Nanobody design against a bacterial lipoyl-binding domain-containing protein

The target, a lipoyl-binding domain-containing protein: MPIVAETAGTLWKIIAAPGAAQARDATLVIIESMKMEIPVEAPADGYVVEYRVTEGELVEEGQVLALYIPAD

The starting nanobody, numbered sequentially along its chain: QVQLQESGGGLVQPGGSLRLSCAASGSTDGIGRMGWYRQAPGKQRELVAAINRRGIATYADSVKGRFTISRDNAKNTVYLQMNSLKPEDTAVYYCTAYDLIVNTRYWGQGTQVTVSS

Co-folded model of the target and the binder:
């Protein structure tokens, strides 16, 4: 399932390594928007397969940031 | 579908306080971040405050120290305590909720906050 940017901004940090187990609501990446640090959270238990973005990249609202595999 | 029901707006004097509430109903299982945007006439809508399911809050610089966002996850309800209100805070305040499963943002109809003598 896609992980999507809720808002435009700069991809500040990637927190969750691909393949690493994540709980629901865990922070996957942080977007900086208008001087605010906005976490992007896991929708369910699972893991990131791959990132479609890199740190420092400008992202748009609705842009796919990562592919995510829910555990169940 | 998610429905957002706002309450708590009104007219208040400068220096006063208001507490906004917004309850989400419907298909709420995927709701992550909830929050408030505001829009004054002739201006662009701006984020005021948001809070995720873990209680991590984000505030616009213009409201830091005066506004506090909180949420009750069991009720899918978000609150905005607005203290030390200024005429500049006059706007329509919109509740928002983001569903992390379907990647959809929902909006309330808005509630007017007016800060005037």
């Amino acid at each position: 399932m896609p992980i999507v940017a809720e808002t435009a901004g700069t991809l500040w940090k990637i927190i969750a390594a691909p393949g690493a187990a994540q709980a629901r609501d865990a922070t996957l990446v942080i977007i900086e928007s208008m001087k605010m640090e906005i976490p992007v959270e896991a929708p369910a238990d699972g893991y990131v397969v791959e990132y479609r973005v890199t740190e420092g990249e400008l992202v748009e609202e609705g842009q796919v940031l990562a592919l995510y595999i829910p555990a169940d | 579908q998610v429905q957002l029901q706002e309450s708590g707006g009104g007219l208040v004097q400068p220096g006063g306080s208001l507490r906004l509430s917004c309850a989400a109903s419907g298909s709420t299982d995927g709701i992550g971040r909830m929050g408030w945007y505001r829009q004054a006439p002739g201006k662009q809508r701006e984020l005021v405050a948001a809070i995720n399911r873990r209680g991590i809050a984000t505030y616009a610089d213009s409201v830091k120290g005066r506004f506090t966002i909180s949420r009750d996850n069991a009720k899918n309800t978000v609150y905005l305590q607005m203290n030390s209100l200024k005429p500049e805070d006059t706007a329509v305040y919109y509740c928002t909720a983001y569903d992390l499963i379907v990647n959809t943002r929902y909006w309330g109809q808005g509630t007017q906050v007016t800060v005037s003598s």

All structures and binding changes here are computed predictions, not measurements.

Q: What happens when the starting nanobody takes D29->Y, R33->Y and R53->F?

A: The modelled interaction gets much weaker. Binder D29 had hydrogen-bonded to target R24, R33 had formed salt bridges with target E6 and E41, and R53 with target D25. With aromatic replacements, no reliable binding arrangement emerges. Lost charge pairing is a likely cause, though no single mutation can be blamed.

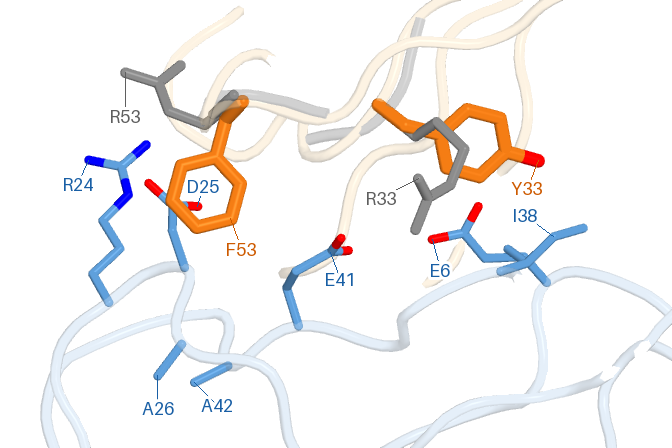
R33->Y and R53->F are overlaid on the earlier pose near target E6, D25 and E41, with old side chains gray, new ones orange and target residues blue. Throughout, dashed lines are the polar contacts of just the one model drawn; the description keeps to bonds found in a majority of the models.

Q: How does the nanobody fare with R33->N, N52->H and R54->N?

A: The combination is computed to be highly unfavorable, and its placement is uncertain. Besides R33's salt bridges, the original residues supplied hydrogen bonds from binder N52 to target E41 and from binder R54 to target D25 and T27. Short, neutral asparagines probably cannot match arginine's reach or charge.

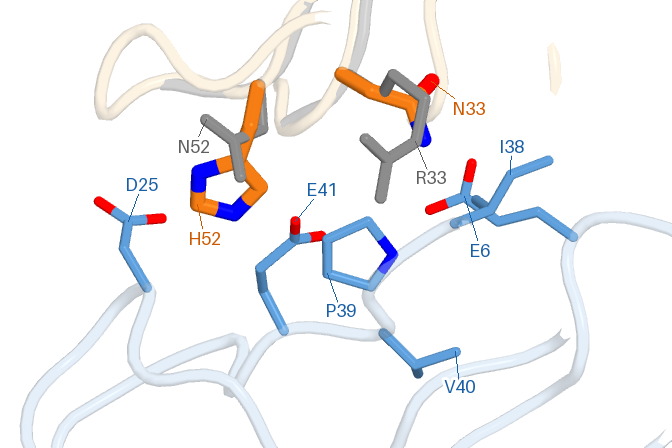
R33->N and N52->H are overlaid on the earlier pose near target E6, P39 and E41.

Q: What does N103->P do in CDR3?

A: It is predicted to be harmful. Proline still rests against target V4 but loses the asparagine's hydrogen bond to the backbone of target P2. Proline has no hydrogen bond donor, which may explain the cost.

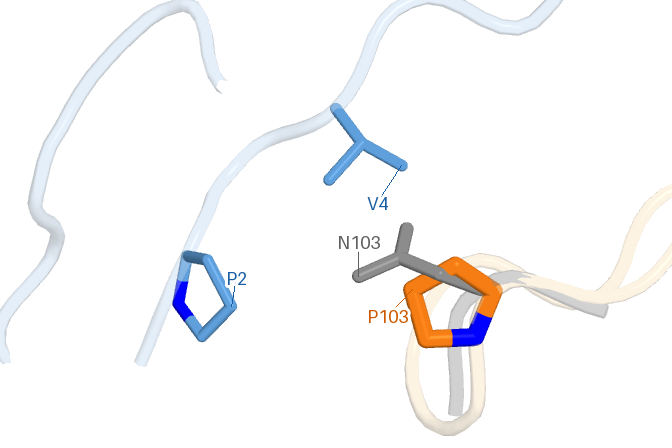
N103->P is shown with target P2 and V4.

Q: What about Y59->W in CDR2?

A: The modelled interaction is essentially unchanged. Either ring only grazes target M36, and the starting sequence remains the working design.

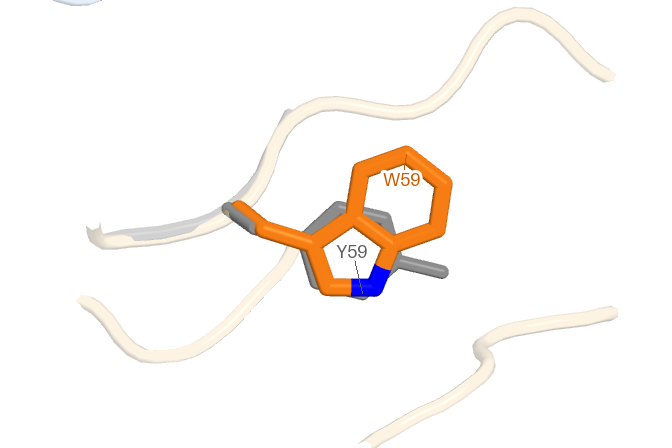
Y59->W is shown, with no target residue close enough to draw.

Q: What follows from D29->P, Y59->F and Y98->R together?

A: The modelled interaction weakens sharply. Binder P29 keeps the backbone hydrogen bond to target R24, F59 still brushes target M36, and R98 lies against target E6 without forming a salt bridge. Binder N52 loses its packing against target E41, but such small changes do not explain so large a drop.

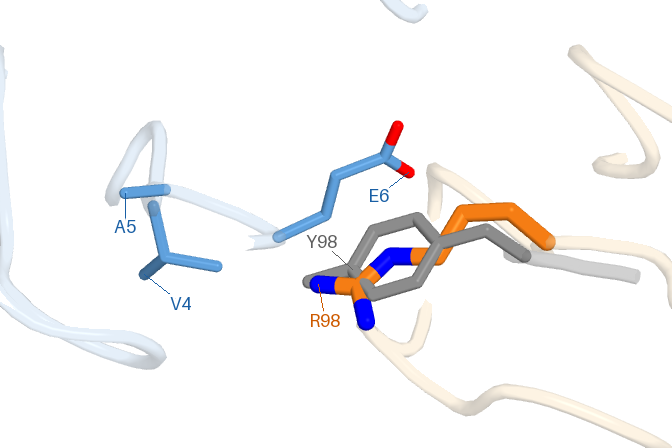
Y98->R is shown with target V4, A5 and E6.

Q: What is the effect of Y98->F in CDR3?

A: It is computed to be favorable and enters the working design. The ring keeps its contact with target E6 and adds target V4, although binder R105 loses its salt bridge to E6. A ring without a hydroxyl may better suit the nonpolar valine nearby.

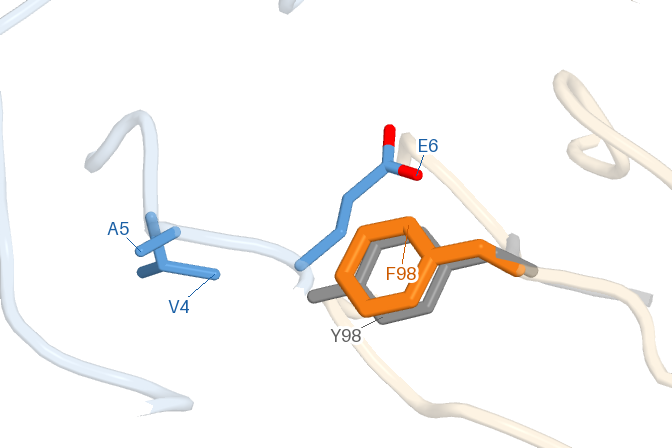
Y98->F is shown with target V4, A5 and E6.

Q: How does T58->N in CDR2 compare with that design?

A: The modelled interaction gets stronger, and the mutation is kept. Like threonine, asparagine sits against target M36, but it also hydrogen-bonds to the backbone of target E37. Its longer amide side chain seems suited to reaching this strand. In this working design, binder R105 pairs with target E6 again, and F98's contact with target V4 fades.

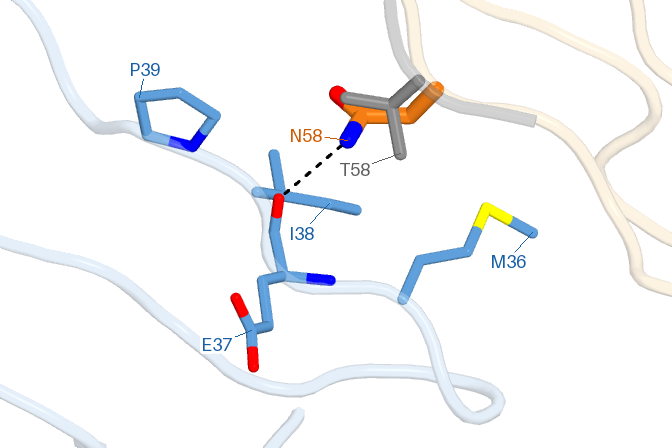
T58->N is shown with target M36, E37, I38 and P39.

Q: What does L100->Y do in CDR3?

A: It is predicted to be harmless, with no real gain, and is not adopted here. Leucine touched only target P43. Tyrosine adds packing against target R24, E41 and A42 and hydrogen bonds to R24 and D25, while binder R33 loses its packing against target P39. More contacts need not mean stronger predicted binding.

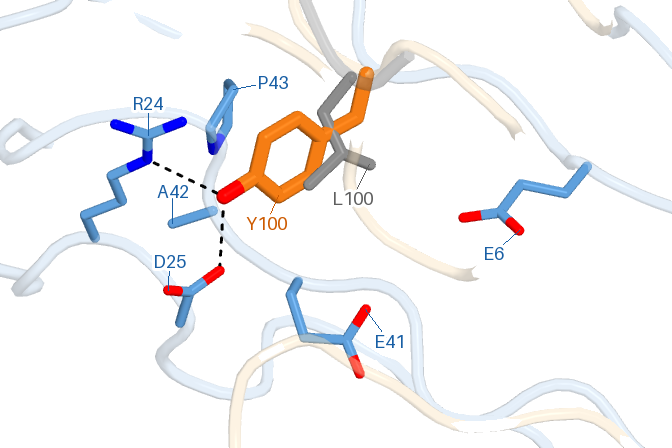
L100->Y is shown with target R24, D25, E41 and P43.

Q: How do F98->K, I101->M and R105->K fare as a set?

A: They are predicted to be very harmful. Binder K98 still meets target E6 and M101 settles against target P43, but K105 loses arginine's salt bridge and backbone hydrogen bond to E6. Framework L47 also loses contact with target M34. The weakened grip on E6 may contribute, but the mutations cannot be separated.

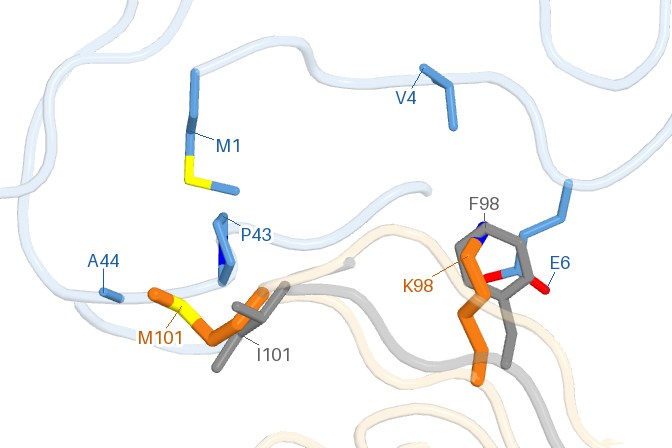
F98->K and I101->M are shown with target M1, V4, E6 and P43.

Q: What comes of N52->Y in CDR2?

A: The modelled interaction becomes far weaker. Tyrosine lies against target P39 and E41 but loses asparagine's hydrogen bond to E41. Binder R33 also loses its E41 salt bridge and its contacts with P39, packing against target E6 instead. The bulky ring appears to displace this arginine.

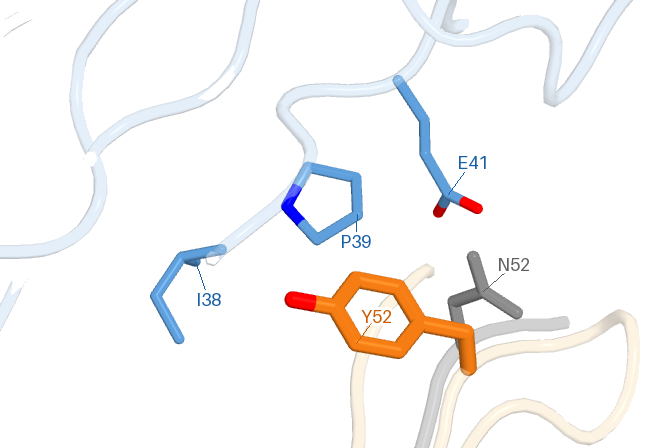
N52->Y is shown with target I38, P39 and E41.

Q: What about I101->V in CDR3?

A: The mutation is computed to be neutral and is not adopted here. Both side chains only skim target M1 and P43, so losing a methyl group probably matters little.

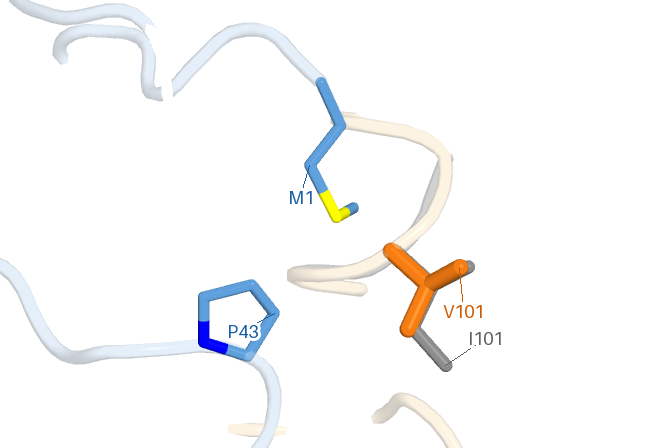
I101->V is shown with target M1 and P43.

Q: What does R105->L do in CDR3?

A: It is computed to be unfavorable. Arginine's salt bridge and backbone hydrogen bond to target E6 disappear, and leucine finds no lasting partner. Binder L47 again loses target M34. The acidic E6 seems to call for a long, positively charged neighbor.

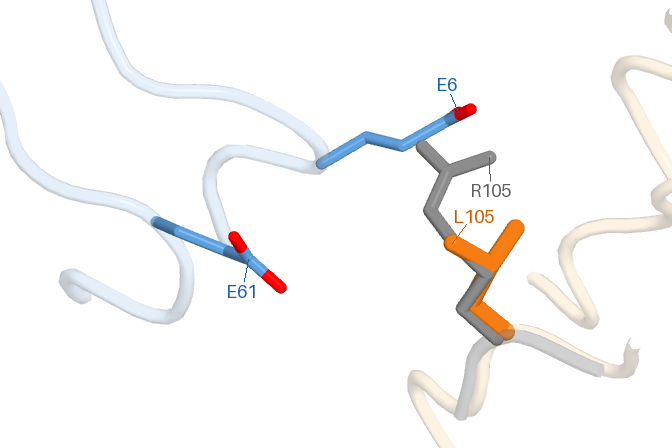
R105->L is shown with target E6 and E61.

Q: How does L100->F fare?

A: The modelled interaction gets weaker. Phenylalanine extends leucine's contact with target P43 to R24, E41 and A42, as tyrosine did, but makes no hydrogen bonds. A ring among these charged residues may carry a cost that tyrosine's hydroxyl repays.

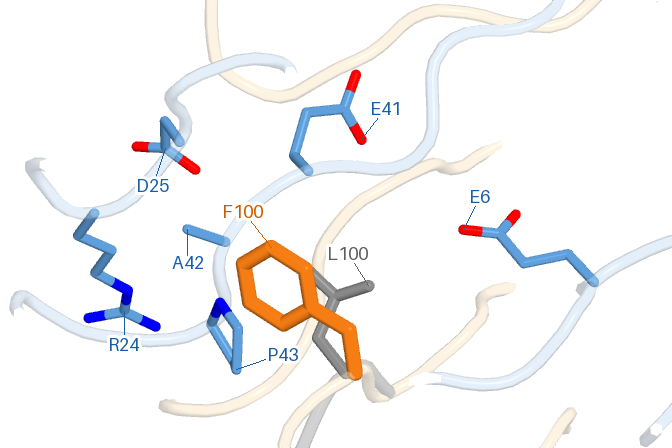
L100->F is shown with target R24, D25, E41 and P43.

Q: What is the result of N103->Y?

A: It is predicted to be severely harmful. Tyrosine keeps both the hydrogen bond to target P2 and the contact with target V4. Elsewhere, binder R54 loses its hydrogen bond to the backbone of target D25, and R33 gains packing against target E6. The ring may shift the nanobody, but the contacts do not fully explain the loss.

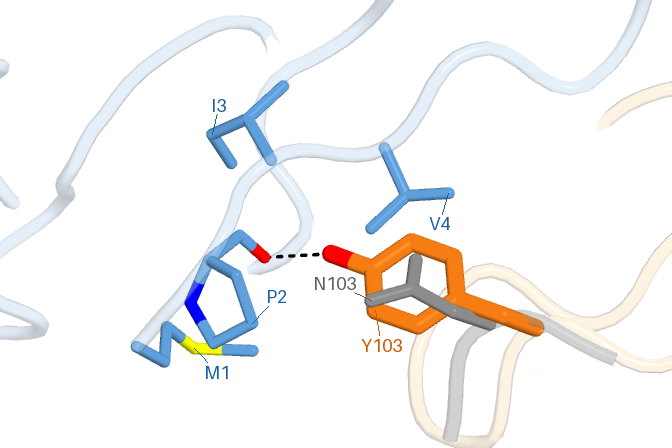
N103->Y is shown with target M1, P2, I3 and V4.

Q: What happens with V102->T, N103->P and T104->V in CDR3?

A: The set is computed to be unfavorable. Binder positions 102 and 104 make no stable target contact before or after, and proline again drops the hydrogen bond to target P2. New contacts from binder I101 to target M1 and from binder R105 to target E61 evidently do not compensate.

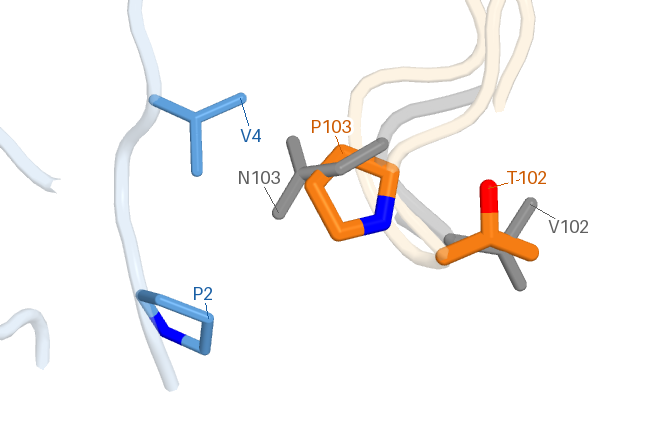
N103->P and V102->T are shown with target P2 and V4.

Q: What do A57->T, L100->Y and I101->V do together?

A: They are predicted to be helpful, and all join the working design. Binder Y100 again hydrogen-bonds to target R24 and D25, V101 stays peripheral, and position 57 in CDR2 has no steady target partner either way. Binder R33 trades packing against target P39 for E6. The mutations at 100 and 101 were each neutral alone, so the gain could come from T57 or from the combination; the contacts do not say which.

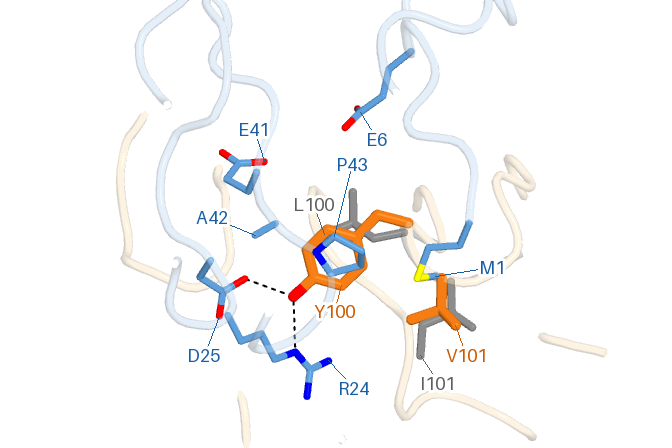
L100->Y and I101->V are shown with target M1, R24, D25, E41 and P43.

Q: What does Y59->A do?

A: The modelled interaction holds about steady, and the mutation is not kept. Alanine, like tyrosine, is only marginally in contact with target M36, suggesting that size matters little here.

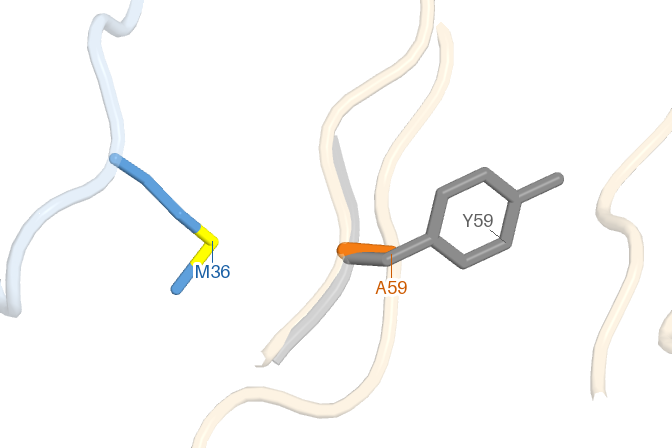
Y59->A is shown with target M36.

The best design carries A57->T, T58->N, Y98->F, L100->Y and I101->V. Its interface is confidently modelled, and its predicted interaction is much stronger than the starting nanobody's.

Its sequence is: QVQLQESGGGLVQPGGSLRLSCAASGSTDGIGRMGWYRQAPGKQRELVAAINRRGITNYADSVKGRFTISRDNAKNTVYLQMNSLKPEDTAVYYCTAFDYVVNTRYWGQGTQVTVSS

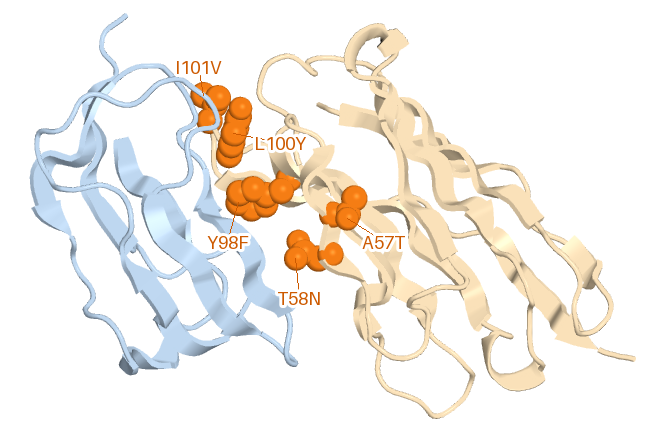
The final complex shows the target in pale blue and the binder in pale orange, with side chains that differ from the start as orange spheres.

For this target, the predictions favor arginines facing the acidic surface: binder R33 at target E6 and E41, R105 at E6, and R53 and R54 at D25, although only R105 was replaced alone. They favor compact amides at binder positions 52, 58 and 103, hydrogen-bonding to target E41 and the backbones of E37 and P2. Binder position 98, beside target E6, does best with phenylalanine, while 100 accepts leucine or a tyrosine that reaches target R24 and D25. Binder positions 59 and 101 tolerate some variation. The predictions argue against tyrosine at 52 or 103, proline at 103, phenylalanine at 100 and leucine at 105. Positive charge is no general remedy either, since both combinations placing it at 98 are computed to be highly unfavorable.